The target is alkaline shock protein 23.

Target sequence: MAEQIQQLEAGNIKISNDVVGKIAGMAALETPGIAAMSGGLSEGWAKRLSGKNVQKGVSVEVGQLEAAIDLRIIVLYETPIHEVSRILQQNVREAVESMTGLRVVEVNVKVEGVAFKDDAV

Starting antibody Fv, with VH and VL each numbered sequentially: VH: EVQLVQSGAEVKKPGSSVKVSCKASGGTFSDSNISWVRQAPGQGLEWMGGINRIIGLLNYAQKFQGRVTITADESTSTAYMELSSLRSEDTAVYYCARLYFPQAYAFDSWGQGTLVTVSS VL: NFMLTQPHSVSESPGKTVTISCTRSSGDIGRSKVYWYQQRPGSAPTTVIYRNDKRPSGVPDRFSGSIDSSSNSASLTISGLKTEDEADYYCQSFDYDNYLTVFGGGTKLTVL

Backbone model:
Amino acid sequence: MAEQIQQLEAGNIKISNDVVGKIAGMAALETPGIAAMSGGLSEGWAKRLSGKNVQKGVSVEVGQLEAAIDLRIIVLYETPIHEVSRILQQNVREAVESMTGLRVVEVNVKVEGVAFKDDAV
Amino acid sequence: EVQLVQSGAEVKKPGSSVKVSCKASGGTFSDSNISWVRQAPGQGLEWMGGINRIIGLLNYAQKFQGRVTITADESTSTAYMELSSLRSEDTAVYYCARLYFPQAYAFDSWGQGTLVTVSS
Amino acid sequence: NFMLTQPHSVSESPGKTVTISCTRSSGDIGRSKVYWYQQRPGSAPTTVIYRNDKRPSGVPDRFSGSIDSSSNSASLTISGLKTEDEADYYCQSFDYDNYLTVFGGGTKLTVL
């Protein structure tokens, strides 16, 4: 899909939930140990492992100068969830703050699934 | 490694327009954010504007507002900068530079530069 | 909205250390990250420091970056100075209020 491009007008830019969600999803998928964003039960194994739906599993509240981010993720089998979640929080905070200038007040992580090795298939 | 290859040098008359191209090769353009920076002879780097596809923003420096148009064509992996109503002080080398996710607003690749000479 | 001010030129002998300053005119230097570019004559700029103090792959560890909140400035430090370091150096930051890229005026480094 073609992305909508905004030209800056007089006054300040309003950063939308969709923009923050896109940034957060992209940063999350670049984090080692993350198999996919949790986006819906209709997605197949291959799409969850590919990470193509970057905004699925991301919920964002954007205030005037702040953002709060909720992530629902699927991790790789045998991933040290505590450590990966900490790194995920750092990566998402850094990406959103550096791209938008918003202060990220929280990044909440919910592990909703595990991507297993599928030797039986 | 991504390389940015720009169109060749141009000689223009005052009052005309120039359109400089910047083609990404050896990599993907789809997540690329491109800025245009110029440098007049003996002078420093001057940011003209840029397109940030991640946040969906196209912004121009106030000095160039109304004269510059920045576009991108994903199908050809090419960005364009068009500067209109050219003056002699627009004589400069024009660079495209790629922004690097997630280190926002850092340029990690630069084109070779395009000399635009504006003379009568 | 803010400017970044650099000295016009600096010079130093091979093997010595040089520091190039980049002072922000308004707002905190720490509000946004600072980047440093090297430009040799006739060439496009290349990044030598990103995000205040980090080096891209291939940049020697004698290049370092720092931030000083008390003087509201960033600094590029080059130790063990070599003749190939002779170049123009630019600092760069970002204005989040207006979404503008801001370059410093540039510093010509001469290695004597």
């Amino acid at each position: 899909m073609a992305e909508q491009i905004q030209q800056l007008e007089a006054g300040n830019i309003k950063i939308s939930n969709d923009v923050v969600g896109k940034i957060a999803g992209m940063a999350a998928l670049e984090t080692p140990g993350i198999a996919a964003m949790s986006g819906g039960l209709s997605e197949g194994w291959a799409k969850r492992l590919s990470g193509k739906n970057v905004q699925k599993g991301v919920s964002v509240e954007v205030g005037q100068l702040e953002a709060a981010i909720d992530l629902r993720i699927i991790v790789l089998y045998e991933t040290p969830i505590h450590e990966v979640s900490r790194i995920l929080q750092q990566n998402v905070r850094e990406a959103v703050e550096s791209m938008t200038g918003l202060r990220v007040v929280e990044v909440n992580v919910k592990v909703e699934g595990v991507a297993f090795k599928d030797d039986a298939v | 490694e991504v390389q940015l290859v720009q169109s060749g040098a141009e000689v223009k008359k005052p009052g005309s327009s120039v359109k400089v191209s910047c083609k990404a090769s050896g990599g993907t353009f789809s997540d690329s954010n491109i800025s245009w920076v110029r440098q007049a002879p003996g002078q420093g780097l001057e940011w003209m504007g840029g397109i940030n596809r991640i946040i969906g923003l196209l912004n121009y420096a106030q000095k160039f507002q109304g004269r510059v148009t920045i576009t991108a064509d994903e199908s050809t992996s090419t960005a364009y900068m068009e500067l209109s109503s050219l003056r002699s002080e627009d004589t400069a080398v024009y660079y495209c530079a790629r922004l690097y996710f997630p280190q926002a607003y850092a340029f990690d690749s630069w084109g070779q530069g395009t000399l635009v000479t504006v003379s009568s | 909205n803010f400017m970044l001010t650099q000295p016009h030129s600096v010079s130093e002998s091979p093997g010595k250390t040089v520091t190039i300053s980049c002072t922000r005119s308004s707002g905190d230097i720490g509000r946004s990250k600072v980047y440093w570019y090297q430009q040799r004559p006739g060439s496009a700029p290349t990044t030598v420091i990103y995000r205040n103090d980090k080096r891209p792959s291939g940049v020697p560890d004698r290049f370092s970056g720092s931030i000083d909140s008390s003087s509201n400035s960033a600094s590029l430090t080059i130790s063990g100075l070599k003749t190939e370091d002779e170049a123009d150096y630019y600092c760069q930051s970002f204005d989040y209020d207006n979404y503008l890229t801001v370059f410093g005026g540039g510093t010509k480094l001469t290695v004597l």

All structures and binding effects here are predictions drawn from modelled interfaces, not measurements.

Q: VH Y105 rests on the target's M99 and hydrogen-bonds to its backbone, while VL R51 forms a salt bridge with target E94. What do VH Y105->N and VL R51->N do?

A: The variant ranks far worse, so the starting design remains the template, the best so far on which each step builds. The model cannot place the variant reliably, and the two substitutions' effects cannot be separated.

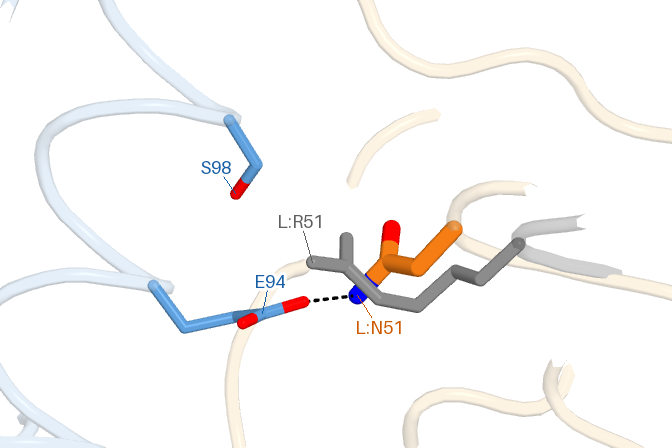
VL R51->N near target E94 and S98, with the old side chain gray, the new one orange and target residues blue. Throughout, dashed lines are the polar contacts of just the one model drawn; the description keeps to bonds found in a majority of the models.

Q: What if VH Y105->N is paired with VL Y99->R, replacing a tyrosine that lies against target I13?

A: This is a large predicted loss, and the template stays. No dependable binding arrangement emerges, though removing two aromatic contacts at once is a plausible cause.

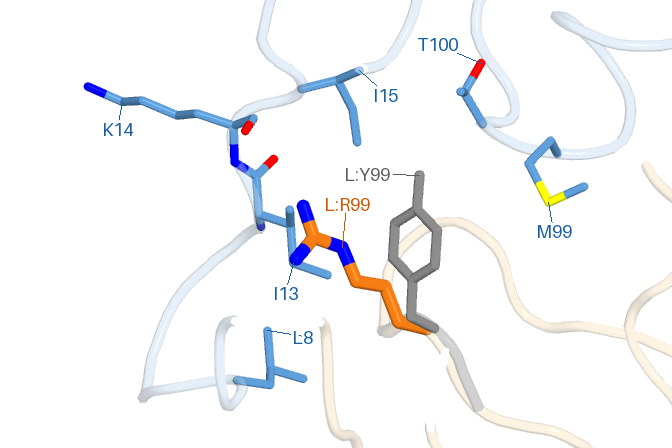
VL Y99->R overlaid on the template's pose, near target L8, I13, M99 and T100.

Q: VH D108 has no steady contact with the target. How does VH D108->E fare alongside VL R51->N, which replaces the salt-bridge partner of target E94?

A: It ranks better, and both substitutions enter the template. VL N51 hydrogen-bonds to target E94, while VH I55 loses contact with target V19. A neutral polar partner apparently suffices for the glutamate, though either substitution could account for the gain.

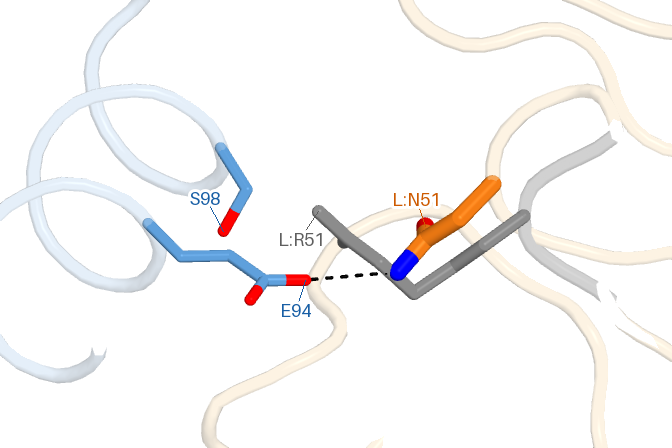
VL R51->N beside target E94 and S98.

Q: What follows from VH Y100->G, at a position without lasting target contact, together with VH Y105->N, at the tyrosine on target M99?

A: The ranking is about the same, and the template is kept. VH N105 only grazes target S98 and M99. VH R53 now meets target I5, VH E74 is no longer near the like charge of target E3, and VL Y99 moves its hydrogen bond from the target backbone at T100 to M99. These adjustments may offset the missing ring.

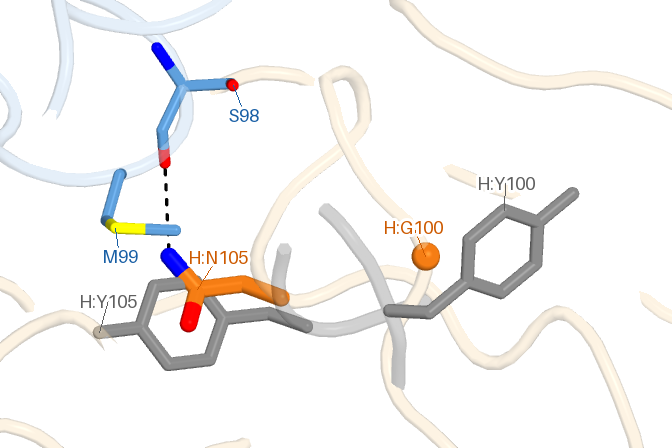
VH Y105->N and VH Y100->G, with target S98 and M99.

Q: In this template, VL Y99 touches target I13 and bonds to the backbone of target T100. How do VH Y105->N and VL Y99->R do here?

A: The variant is predicted to bind far more weakly and is set aside. Its placement is uncertain, but the substitutions already adopted seem unable to make up for these two tyrosines.

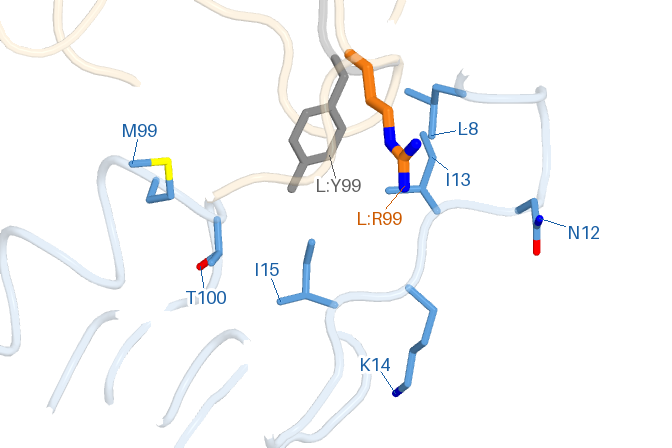
VL Y99->R laid over the template's pose, with target L8, I13, I15 and T100.

Q: Neither VH I34 nor VH A106 touches the target consistently. What comes of VH I34->F and VH A106->M?

A: The step brings a predicted gain, and both are carried forward. The new residues make no lasting contact with the target either, so contacts do not explain the result. Larger side chains might support the binding loops from within.

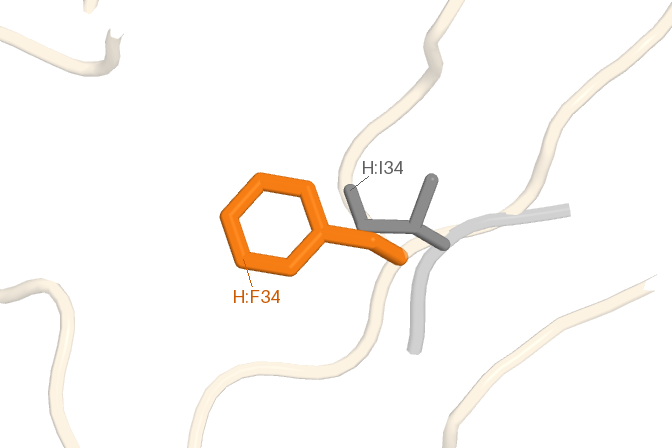
VH I34->F, with no target residue close enough to be drawn.

Q: What about VH Y105->W and VL Y99->F, the first at target M99 and the second at target I13 and T100?

A: Predicted binding is essentially unchanged, and neither is adopted. VH W105 hydrogen-bonds to the target backbone at S98 and M99. VL F99, lacking a hydroxyl, loses its hydrogen bond but lies against target I13, I15 and T100. The exchanges of polar and nonpolar contacts may roughly cancel.

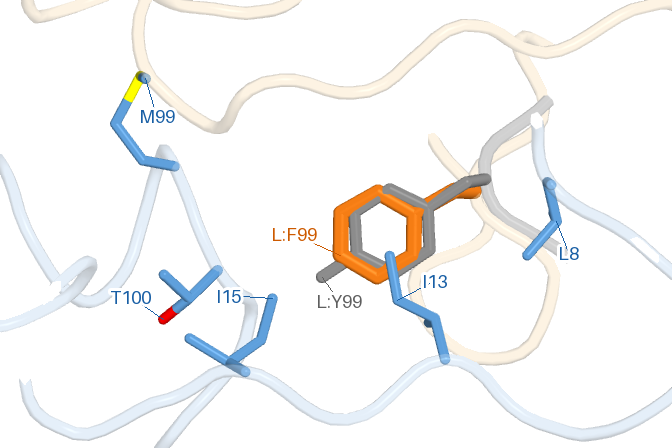
VL Y99->F among target L8, I13, I15, M99 and T100.

Q: VH N59 touches target L8, and VH A104 sits against target S98 and M99. What is the effect of VH N59->L with VH A104->Y?

A: By the model, this variant is much less likely to bind, so the template stands. VH L59 still meets target L8, and VH Y104 meets target M99. However, VH P102 loses its backbone hydrogen bond to target S98, VH F101 leaves target I23, and VH I51 leaves target I5. A bulky ring replacing alanine may push the surfaces apart, although the leucine could contribute.

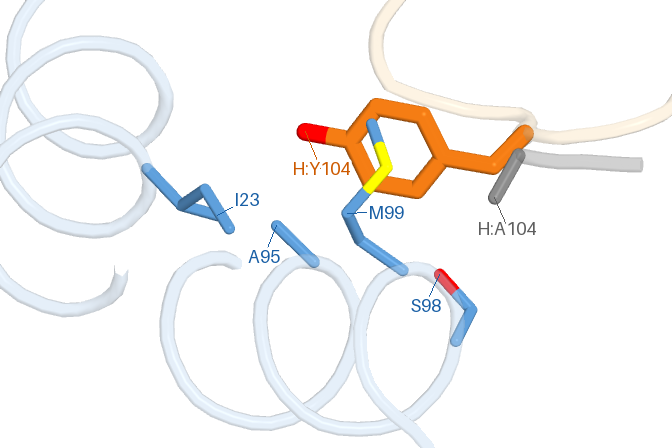
VH A104->Y with target I23, A95, S98 and M99.

Q: VH Y105 still contacts target M99, and VL Y99 target I13 and T100. How do VH Y105->N and VL Y99->R fare now that the template carries VH F34 and M106?

A: The pair again ranks far worse and is left out. The model finds no trustworthy placement, suggesting that this template also cannot spare both tyrosines.

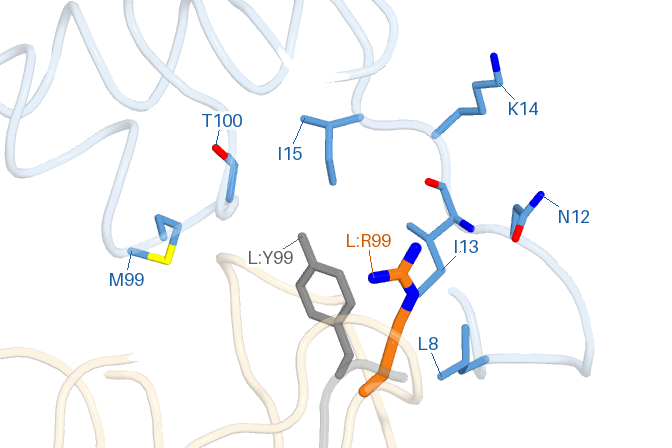
VL Y99->R superimposed on the template's pose, near target L8, I13, M99 and T100.

Q: VH I54 contacts target M26 and M99. How does VH I54->L rank when combined with VH N59->Y, next to target L8?

A: It ranks worse and is dropped. VH L54 reaches only M26 of the two target methionines, and VH Y59 stays on target L8. New contacts elsewhere, including VH I55 with target I23, do not compensate. Isoleucine's branching may fit the methionines better, or VH position 59 may favor asparagine.

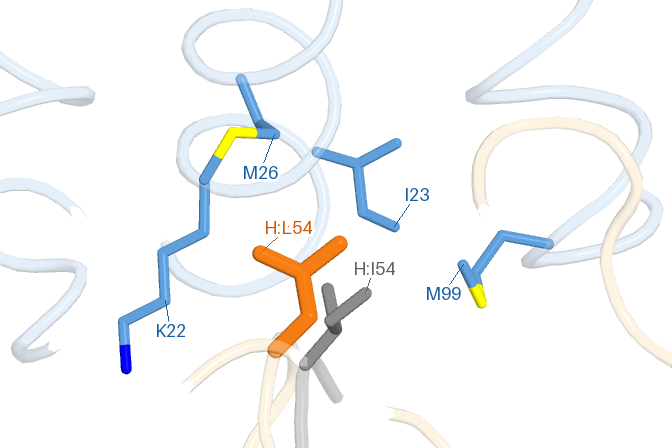
VH I54->L with target K22, I23, M26 and M99.

Q: VH L58 pairs its backbone with those of target Q6 and L8, while VH P102 rests on target A95 and bonds to target S98. What happens with VH L58->S and VH P102->Q?

A: The predicted loss is large, and the template holds. The modelled complex is too uncertain to read. Serine offers less nonpolar surface than leucine, and losing proline may loosen CDR-H3; either could be responsible.

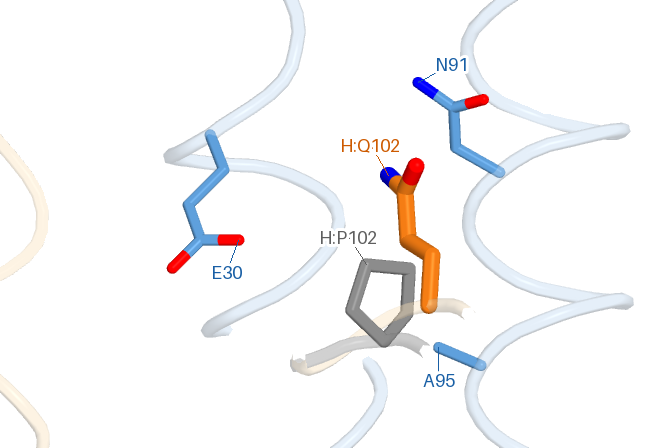
VH P102->Q near target E30, N91 and A95.

Q: VH L57 only brushes target I5, Q6 and I13. What does VH L57->K do together with VL Y99->W, at target I13 and T100?

A: The variant is predicted to bind much more weakly, and neither substitution is kept. No reliable structure shows why. A charge beside nonpolar residues may be costly, or tryptophan may be too large here.

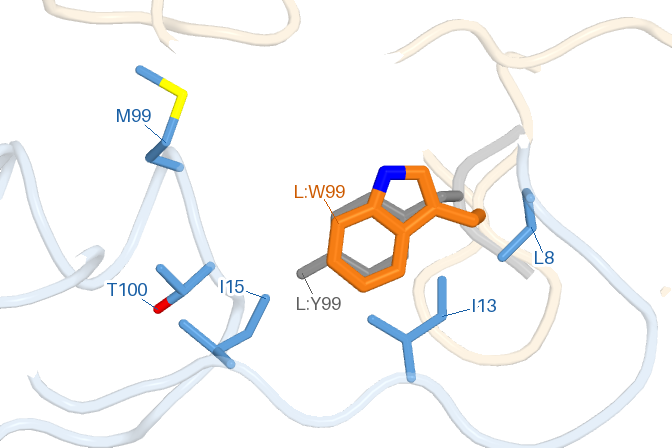
VL Y99->W overlaid on the template's pose, with target L8, I13, I15 and T100.

Q: VL Y96 covers target S98, T100 and G101 and hydrogen-bonds to the S98 backbone. What results from VL Y96->N with VH Y105->L, on target M99?

A: By the model, binding becomes far less likely, and the template is unchanged. The variant cannot be positioned with confidence, perhaps because two rings and their hydrogen bonds disappear from the same end of a target helix.

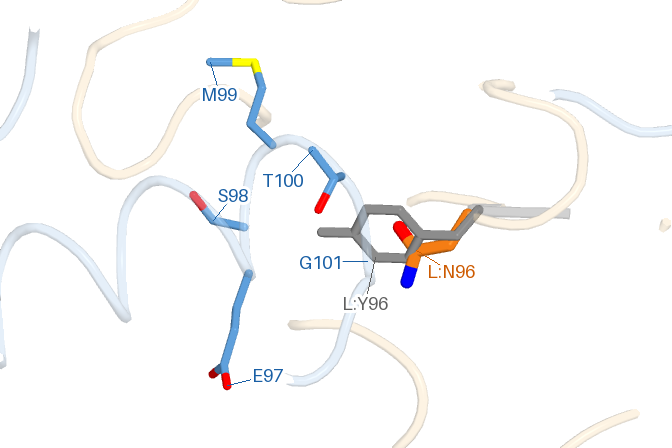
VL Y96->N laid over the template's pose, beside target S98, M99, T100 and G101.

Q: VH G56 makes a backbone hydrogen bond with target Q6. How does VH G56->W do with VL Y96->T, replacing the ring over target S98?

A: It ranks far worse and is discarded. Its arrangement on the target is unresolved. Tryptophan may disturb the backbone pairing that glycine allows, and the loss of VL Y96 may also matter.

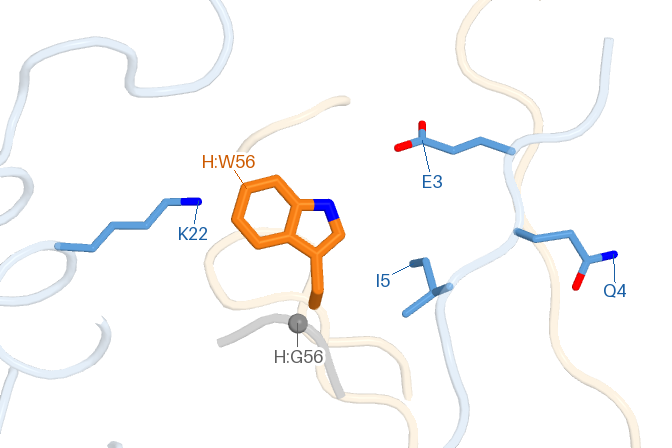
VH G56->W near target E3, Q4, I5 and K22.

Q: What if VH Y100->G, at a residue without steady target contact, accompanies VL Y99->R, at target I13 and T100?

A: The variant is predicted to bind more tightly and becomes the template. VL R99 lies along target L8 and I13 and hydrogen-bonds to the backbone of target M99. Target E94 gains contact with VH P102 and hydrogen bonds from VH Q103 and VL N51. Arginine's long stem and polar tip seem to suit this site when VH Y105 is retained, and glycine may let CDR-H3 settle closer. Neither substitution can be credited alone.

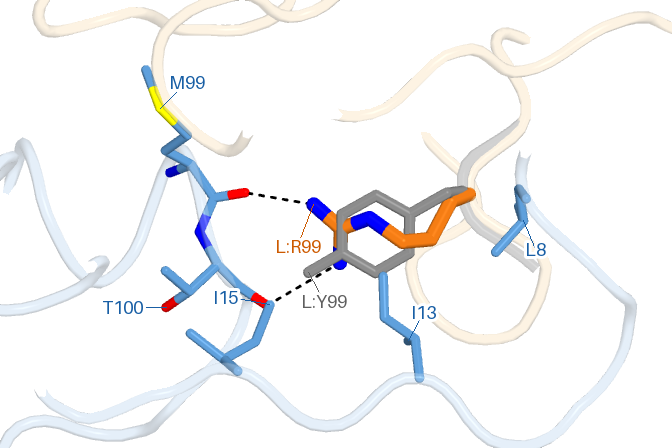
VL Y99->R among target L8, I13, I15, M99 and T100.

The best design overall carries VH I34->F, Y100->G, A106->M and D108->E, with VL R51->N and Y99->R. It ranks far better than the start, and its interface is modelled with confidence.

Final sequence: VH: EVQLVQSGAEVKKPGSSVKVSCKASGGTFSDSNFSWVRQAPGQGLEWMGGINRIIGLLNYAQKFQGRVTITADESTSTAYMELSSLRSEDTAVYYCARLGFPQAYMFESWGQGTLVTVSS VL: NFMLTQPHSVSESPGKTVTISCTRSSGDIGRSKVYWYQQRPGSAPTTVIYNNDKRPSGVPDRFSGSIDSSSNSASLTISGLKTEDEADYYCQSFDYDNRLTVFGGGTKLTVL

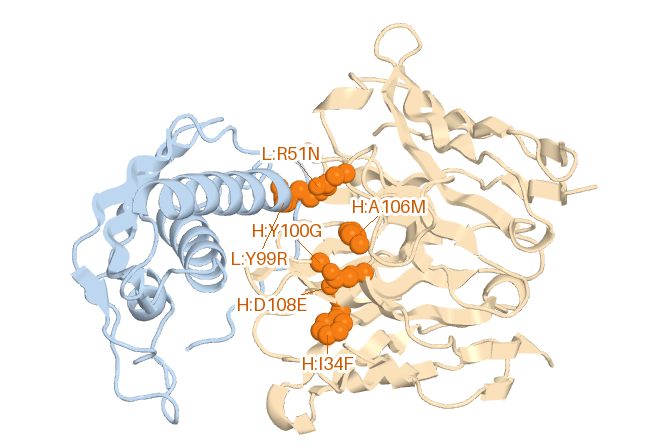
The final complex, with the target pale blue, the binder pale orange and side chains that differ from the start as orange spheres.

Q: What does this target want from a binder?

A: The predictions favor nonpolar side chains on the target's helices around M26 and M99, supplied by VH I54, I55 and F101, with proline at VH 102 and a small residue at VH 104. VH G56 and L58 pair with the target backbone at Q6 and L8. Near target S98 and M99, the model favors rings that can donate hydrogen bonds, as at VH Y105 and VL Y96. Neutral polar partners suffice for target E94, and VL 99 can meet target I13 with tyrosine, phenylalanine or, in a suitable setting, arginine.

The predictions disfavor losing the ring at VH 105 together with that at VL 96 or VL 99. Bulk at VH 56 or 104 and charge at VH 57 also look risky, though each was tried only alongside another substitution.